Mutations in a minibinder against EsaM

The target is EsaM from Pseudomonadota, possibly a single domain of it: MDLQWQRQTELWLRLMGASPQPSANSLTLNRGRDRVFLEQDQGRARLTLARSLPVPQRQPTLLRLLQLLQPEAGGGIPLRTWLAGDALWISAAAPPDSGAEQWTELARRQRRLLDRVMENPNENGQ

The starting design is a minibinder of 66 residues: MDELLEEIYAKVEELEKSKNKDIVGKARLAKKIAQRAIGSGPPFMAEVFESVISVVKDLLEEDQNQ

The site on EsaM combines a helical stretch, carrying Q59, L62, L63, L66 and Q67, with a patch at L69, Q70 and P71 and a loop from G76 to L79 that leads into the strand residues R80 and T81. The binder faces it with helices 2 and 3. All structures and binding effects here are computed rather than measured, so they may be mistaken. Every mutation is in the binder, and each design is built from the running best and compared with it.

What does V48I, in helix 3, do to the starting design?

Result: A large predicted gain, and this design becomes the running best. Valine makes no consistent contact with the target, whereas isoleucine reaches target L69. One extra carbon probably closes a gap between two hydrophobic surfaces.

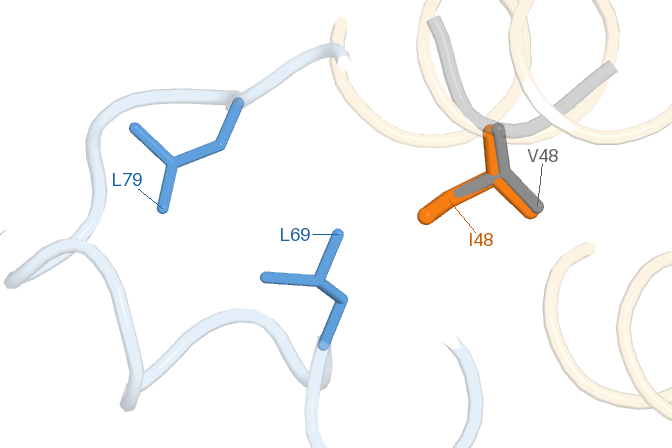
V48I beside target L69 and L79, with the old side chain in gray, the new one in orange and target residues in blue. In every panel, a dashed line is a polar contact in that particular model; the text follows the consensus of the predictions, so the two can differ.

What happens when F44M replaces a ring in helix 3 with a flexible chain?

Result: The modelled interaction gets much weaker, so F44 stays. Phenylalanine lies against target L69, Q70 and P71. With methionine the binder cannot be placed reliably, which leaves no new contacts to compare but suggests that the broad, rigid ring helps seat it.

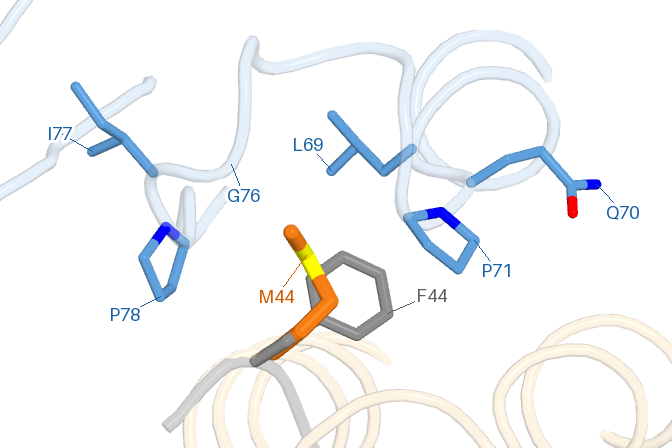
F44M with target L69, Q70, P71 and G76 to P78.

How does the design fare with S54L, also in helix 3?

Result: The mutation is predicted to be strongly deleterious and is dropped. Serine only grazes target W82, while leucine rests against it. Meanwhile binder F44 moves from target L69 and Q70 toward G76 and P78. The added bulk may disturb the fit, though the contacts alone do not explain so large a loss.

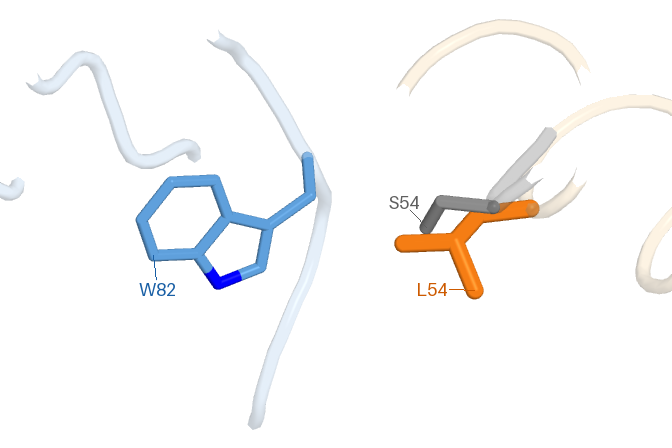
S54L next to target W82.

What follows when E47Y exchanges an acid in helix 3 for an aromatic residue?

Result: The modelled interaction gets stronger, and Y47 is carried forward. Glutamate touches target P78 and R80 and forms a salt bridge with the arginine. Tyrosine gives up that bridge but keeps both neighbors, and its ring plausibly covers the proline and the arginine's hydrocarbon stem better. Elsewhere, binder S40 meets target P71, binder P43 meets target P78, and binder F44 trades target L69 and Q70 for G76. Binder E50 no longer nestles against target R80.

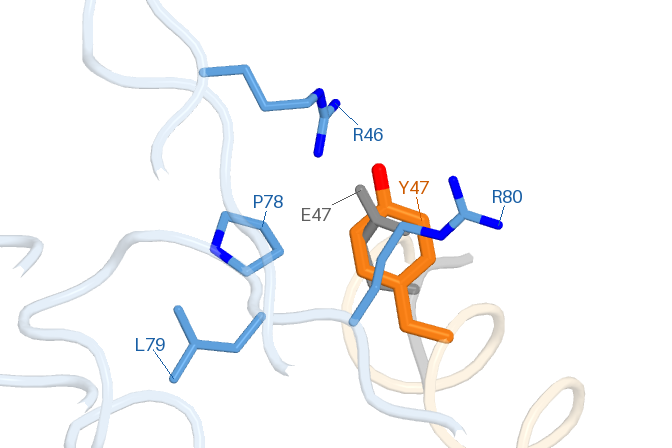
E47Y among target R46, P78, L79 and R80.

What is the effect of shortening a helix 3 side chain with V55A?

Result: A large predicted loss leaves the running best unchanged. Valine sits against target L62, and the alanine design has no dependable bound arrangement. The two missing methyl groups probably supply hydrophobic contact that holds this part of the interface together.

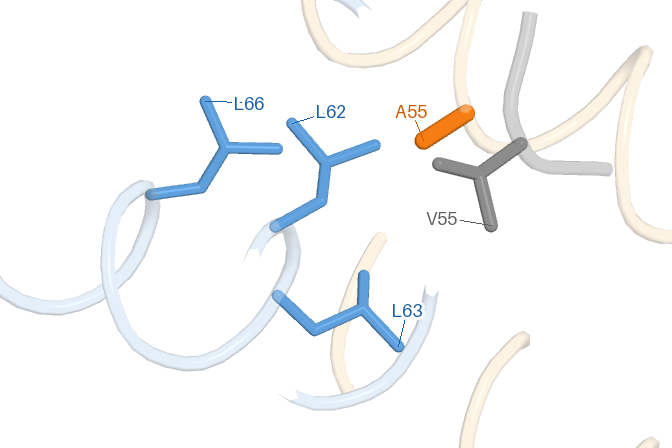
V55A facing target L62, L63 and L66.

How does E50I, which removes a charge from helix 3, compare?

Result: It is predicted to be deleterious, so E50 remains. In the running best, glutamate forms a salt bridge with target R80, which isoleucine hardly reaches. Binder Y47 picks up target L79 and binder L59 picks up target Q59, while binder P43 leaves target P78. The new contacts apparently cannot replace the charge pair.

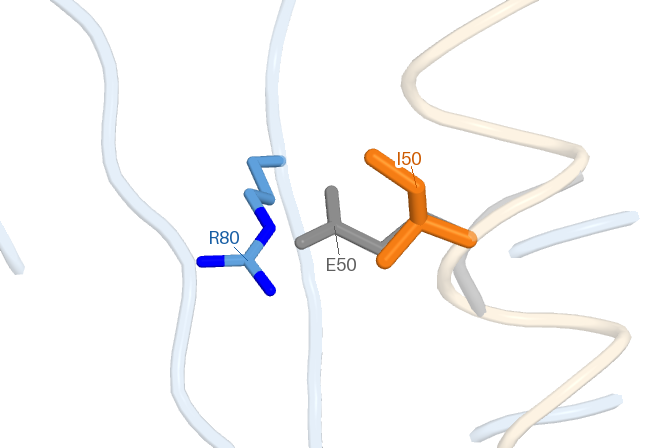
E50I beside target R80.

What does I33W do in helix 2?

Result: The modelled interaction becomes far weaker, and I33 is retained. Isoleucine fits against target L66 and Q67. Tryptophan touches target L66, L69 and T81, but with the binder in a different pose. The likely reason is that its double ring cannot fit the original space without displacing the binder.

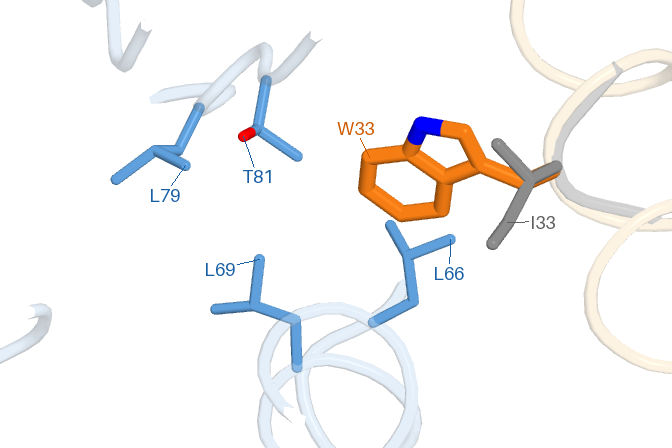
I33W with target L66, L69, L79 and T81, the old binder laid onto the new pose.

What comes of R36Y, a turn further along helix 2?

Result: A predicted loss, so the running best keeps R36. Arginine donates a hydrogen bond to the backbone of target Q67, whereas tyrosine finds no lasting partner. Binder K26 gains target P60 and binder P43 loses target P78. Reaching that backbone seems to call for a long, flexible donor.

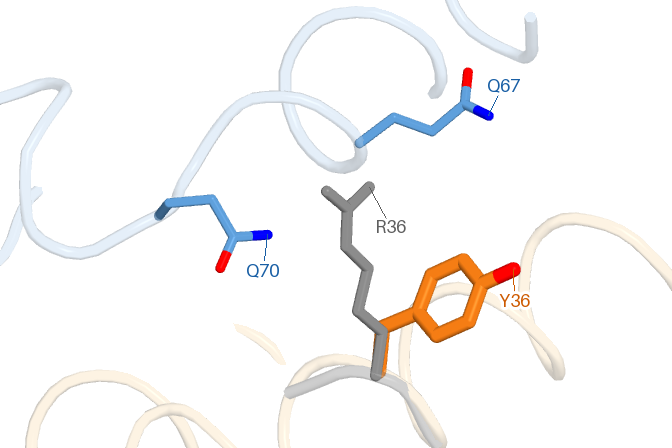
R36Y near target Q67 and Q70.

How does the interface respond to S40W in helix 2?

Result: This mutation is predicted to be beneficial and joins the running best. Serine touches only target P71, while tryptophan spreads across L69, Q70 and P71, although binder I48 loses its contact with target L69. There appears to be room here for a large ring, which covers the patch that binder F44 touches in the starting design.

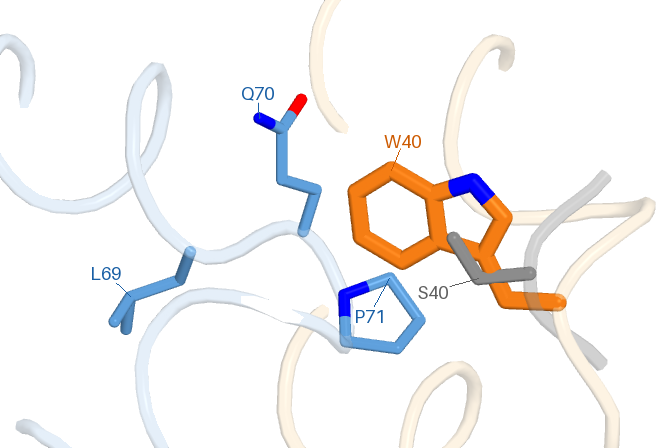
S40W with target L69, Q70 and P71.

What changes when A30L enlarges a side chain in helix 2?

Result: The modelled interaction stays about the same, and A30 is kept. Alanine just brushes target L63. Leucine makes fuller contact, but binder L29 loses its own contact with that residue, so one leucine may simply substitute for another. Added contacts of binder K26 with target Q59 and binder I48 with target L69 bring no clear advantage.

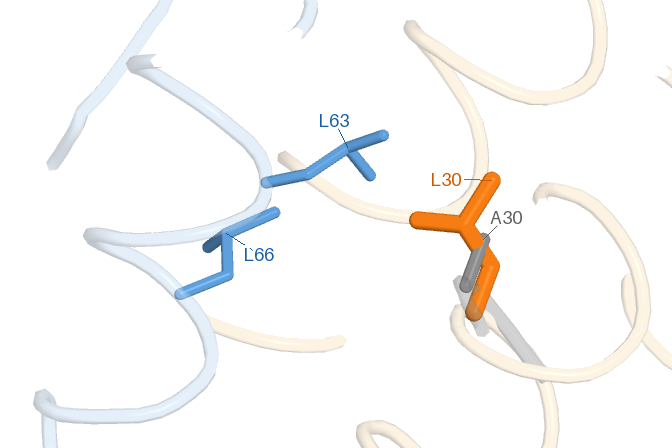
A30L near target L63 and L66.

What does V55A do now that the running best carries W40?

Result: Again the predicted loss is large, and V55 stays. This time the complex can be inspected: valine presses against target L62, while alanine only skims L62 and L66. Binder S51 shifts its packing from target L66 to T81, binder I48 regains target L69, and binder E62 hydrogen bonds to target Q59. None of this appears to offset an underfilled hydrophobic spot.

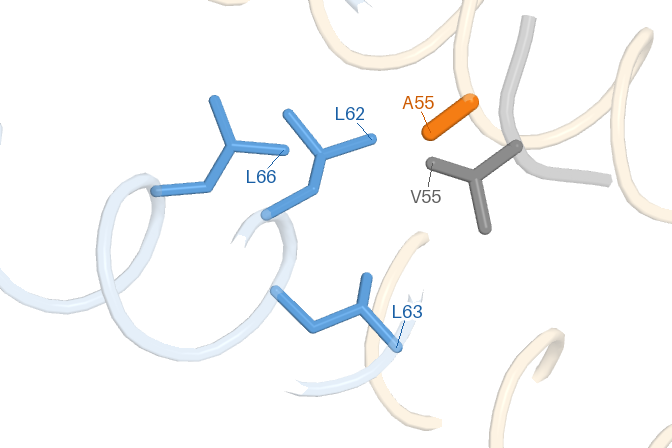
V55A alongside target L62, L63 and L66.

What happens when Y47F removes the hydroxyl from this helix 3 ring?

Result: The change is predicted to be neutral, so Y47 remains. Tyrosine contacts target P78, L79 and R80, and phenylalanine keeps P78 and R80. Neither the hydroxyl nor the touch on target L79 seems to contribute much.

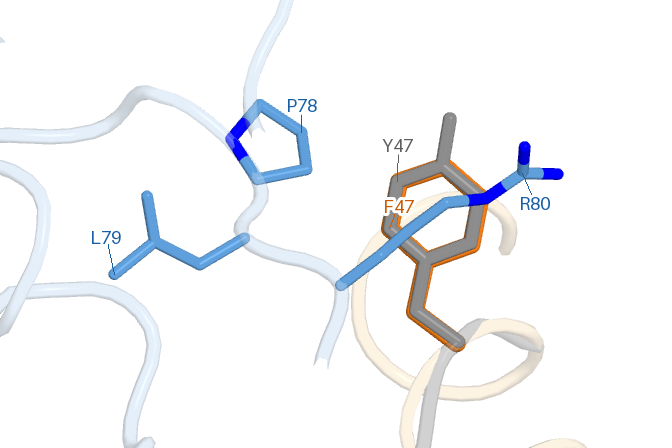
Y47F against target P78, L79 and R80.

How does P43F, in helix 3, affect the design?

Result: The modelled interaction gets weaker, and the mutation is set aside. Proline lies against target P78, which the larger phenylalanine scarcely meets, although binder F44 gains target I77. The compact proline ring may suit this spot better, or it may help shape the local backbone.

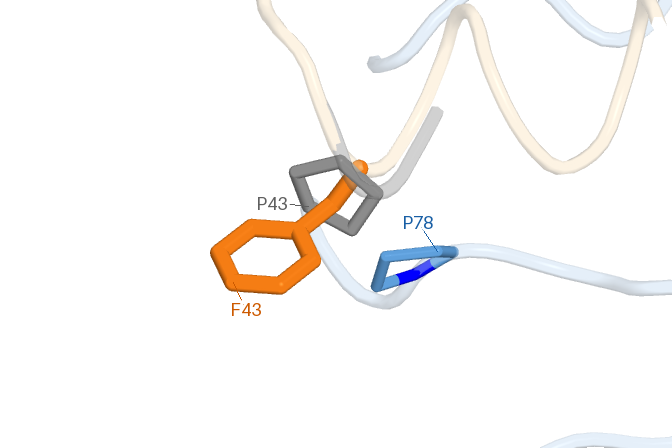
P43F beside target P78.

What about F44P at the neighboring position?

Result: A predicted loss keeps F44 in place. Phenylalanine now spans target P71, G76 and P78, while proline reaches only P78. Binder I48 recovers target L69, but that presumably does not make up for the reduced coverage of the target's loop.

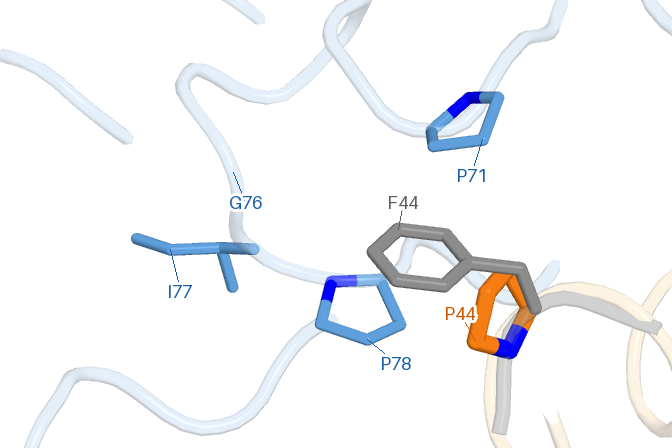
F44P with target P71, G76, I77 and P78.

What is the effect of V56L in helix 3?

Result: There is essentially no predicted change, and V56 is retained. Neither valine nor leucine makes a persistent contact with the target, which probably explains why this conservative swap matters so little.

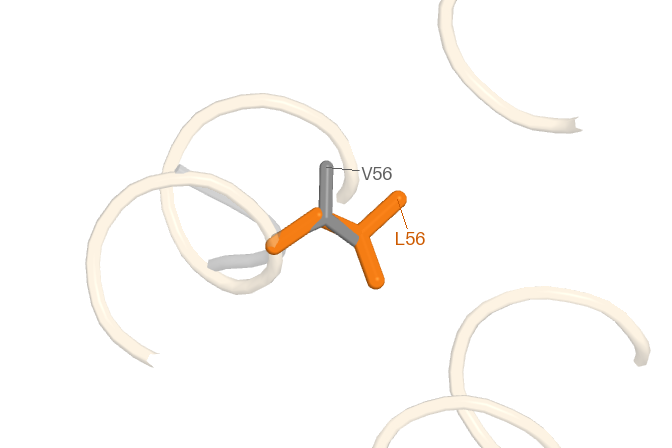
V56L, with no target residue close enough to be drawn.

How does Y47L, an aliphatic side chain in place of the ring, compare?

Result: The modelled interaction holds roughly level, so the running best keeps Y47. Leucine reaches target P78, L79 and R80 just as tyrosine does. Binder I48 regains target L69, and binder P43 loses target P78. Taken with the glutamate and phenylalanine designs, this suggests that position 47 benefits from nonpolar bulk, aromatic or not.

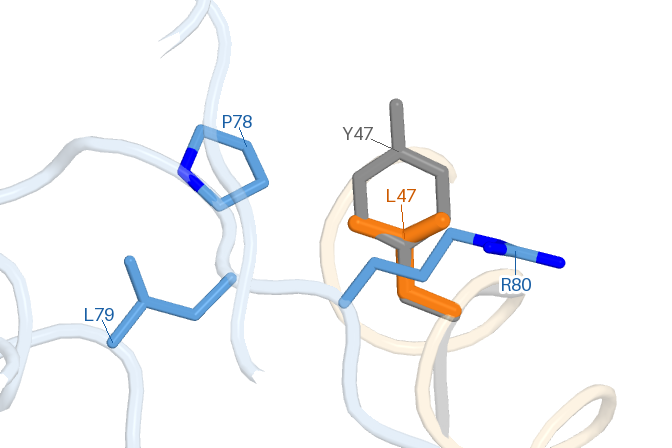
Y47L against target P78, L79 and R80.

The best design of the series carries V48I, E47Y and S40W, a large predicted gain over the start with a confidently modelled interface. Its sequence is: MDELLEEIYAKVEELEKSKNKDIVGKARLAKKIAQRAIGWGPPFMAYIFESVISVVKDLLEEDQNQ

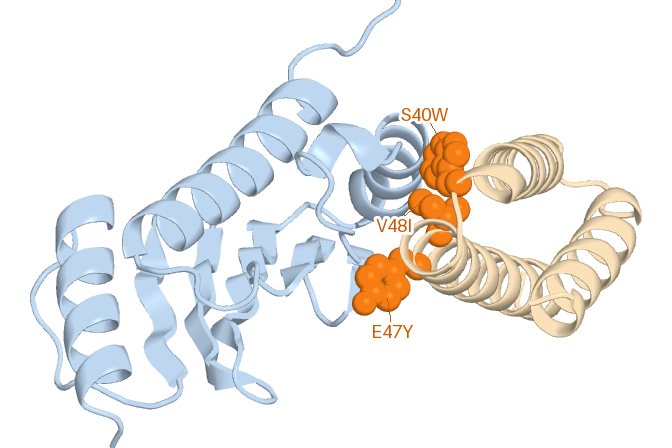
The whole final complex, with the target in pale blue, the binder in pale orange and the side chains that differ from the start as orange spheres.

Against EsaM, the predictions favor hydrophobic side chains sized to each part of the site. Along the target's helix, binder L29, I33 and V55 cover target L62, L63, L66 and Q67. Around target L69 to P71 and the following loop, they favor tryptophan at binder position 40, a compact proline at 43 and a phenylalanine ring at 44. Isoleucine is preferred to valine at 48, though its contact with target L69 comes and goes. At binder position 47, tyrosine, phenylalanine and leucine serve about equally.

The predictions also favor keeping two polar links: binder R36 to the backbone of target Q67, and binder E50 to target R80. Hydrogen bonds from binder K26 to target Q59 and from binder S51 to the backbone of target T81 are present too, but no mutation tests them. The changes to avoid in the binder, by these predictions, are shrinking V55, replacing the F44 ring, trading R36 or E50 for side chains that lose those links, and adding bulk at 33, 43 or 54.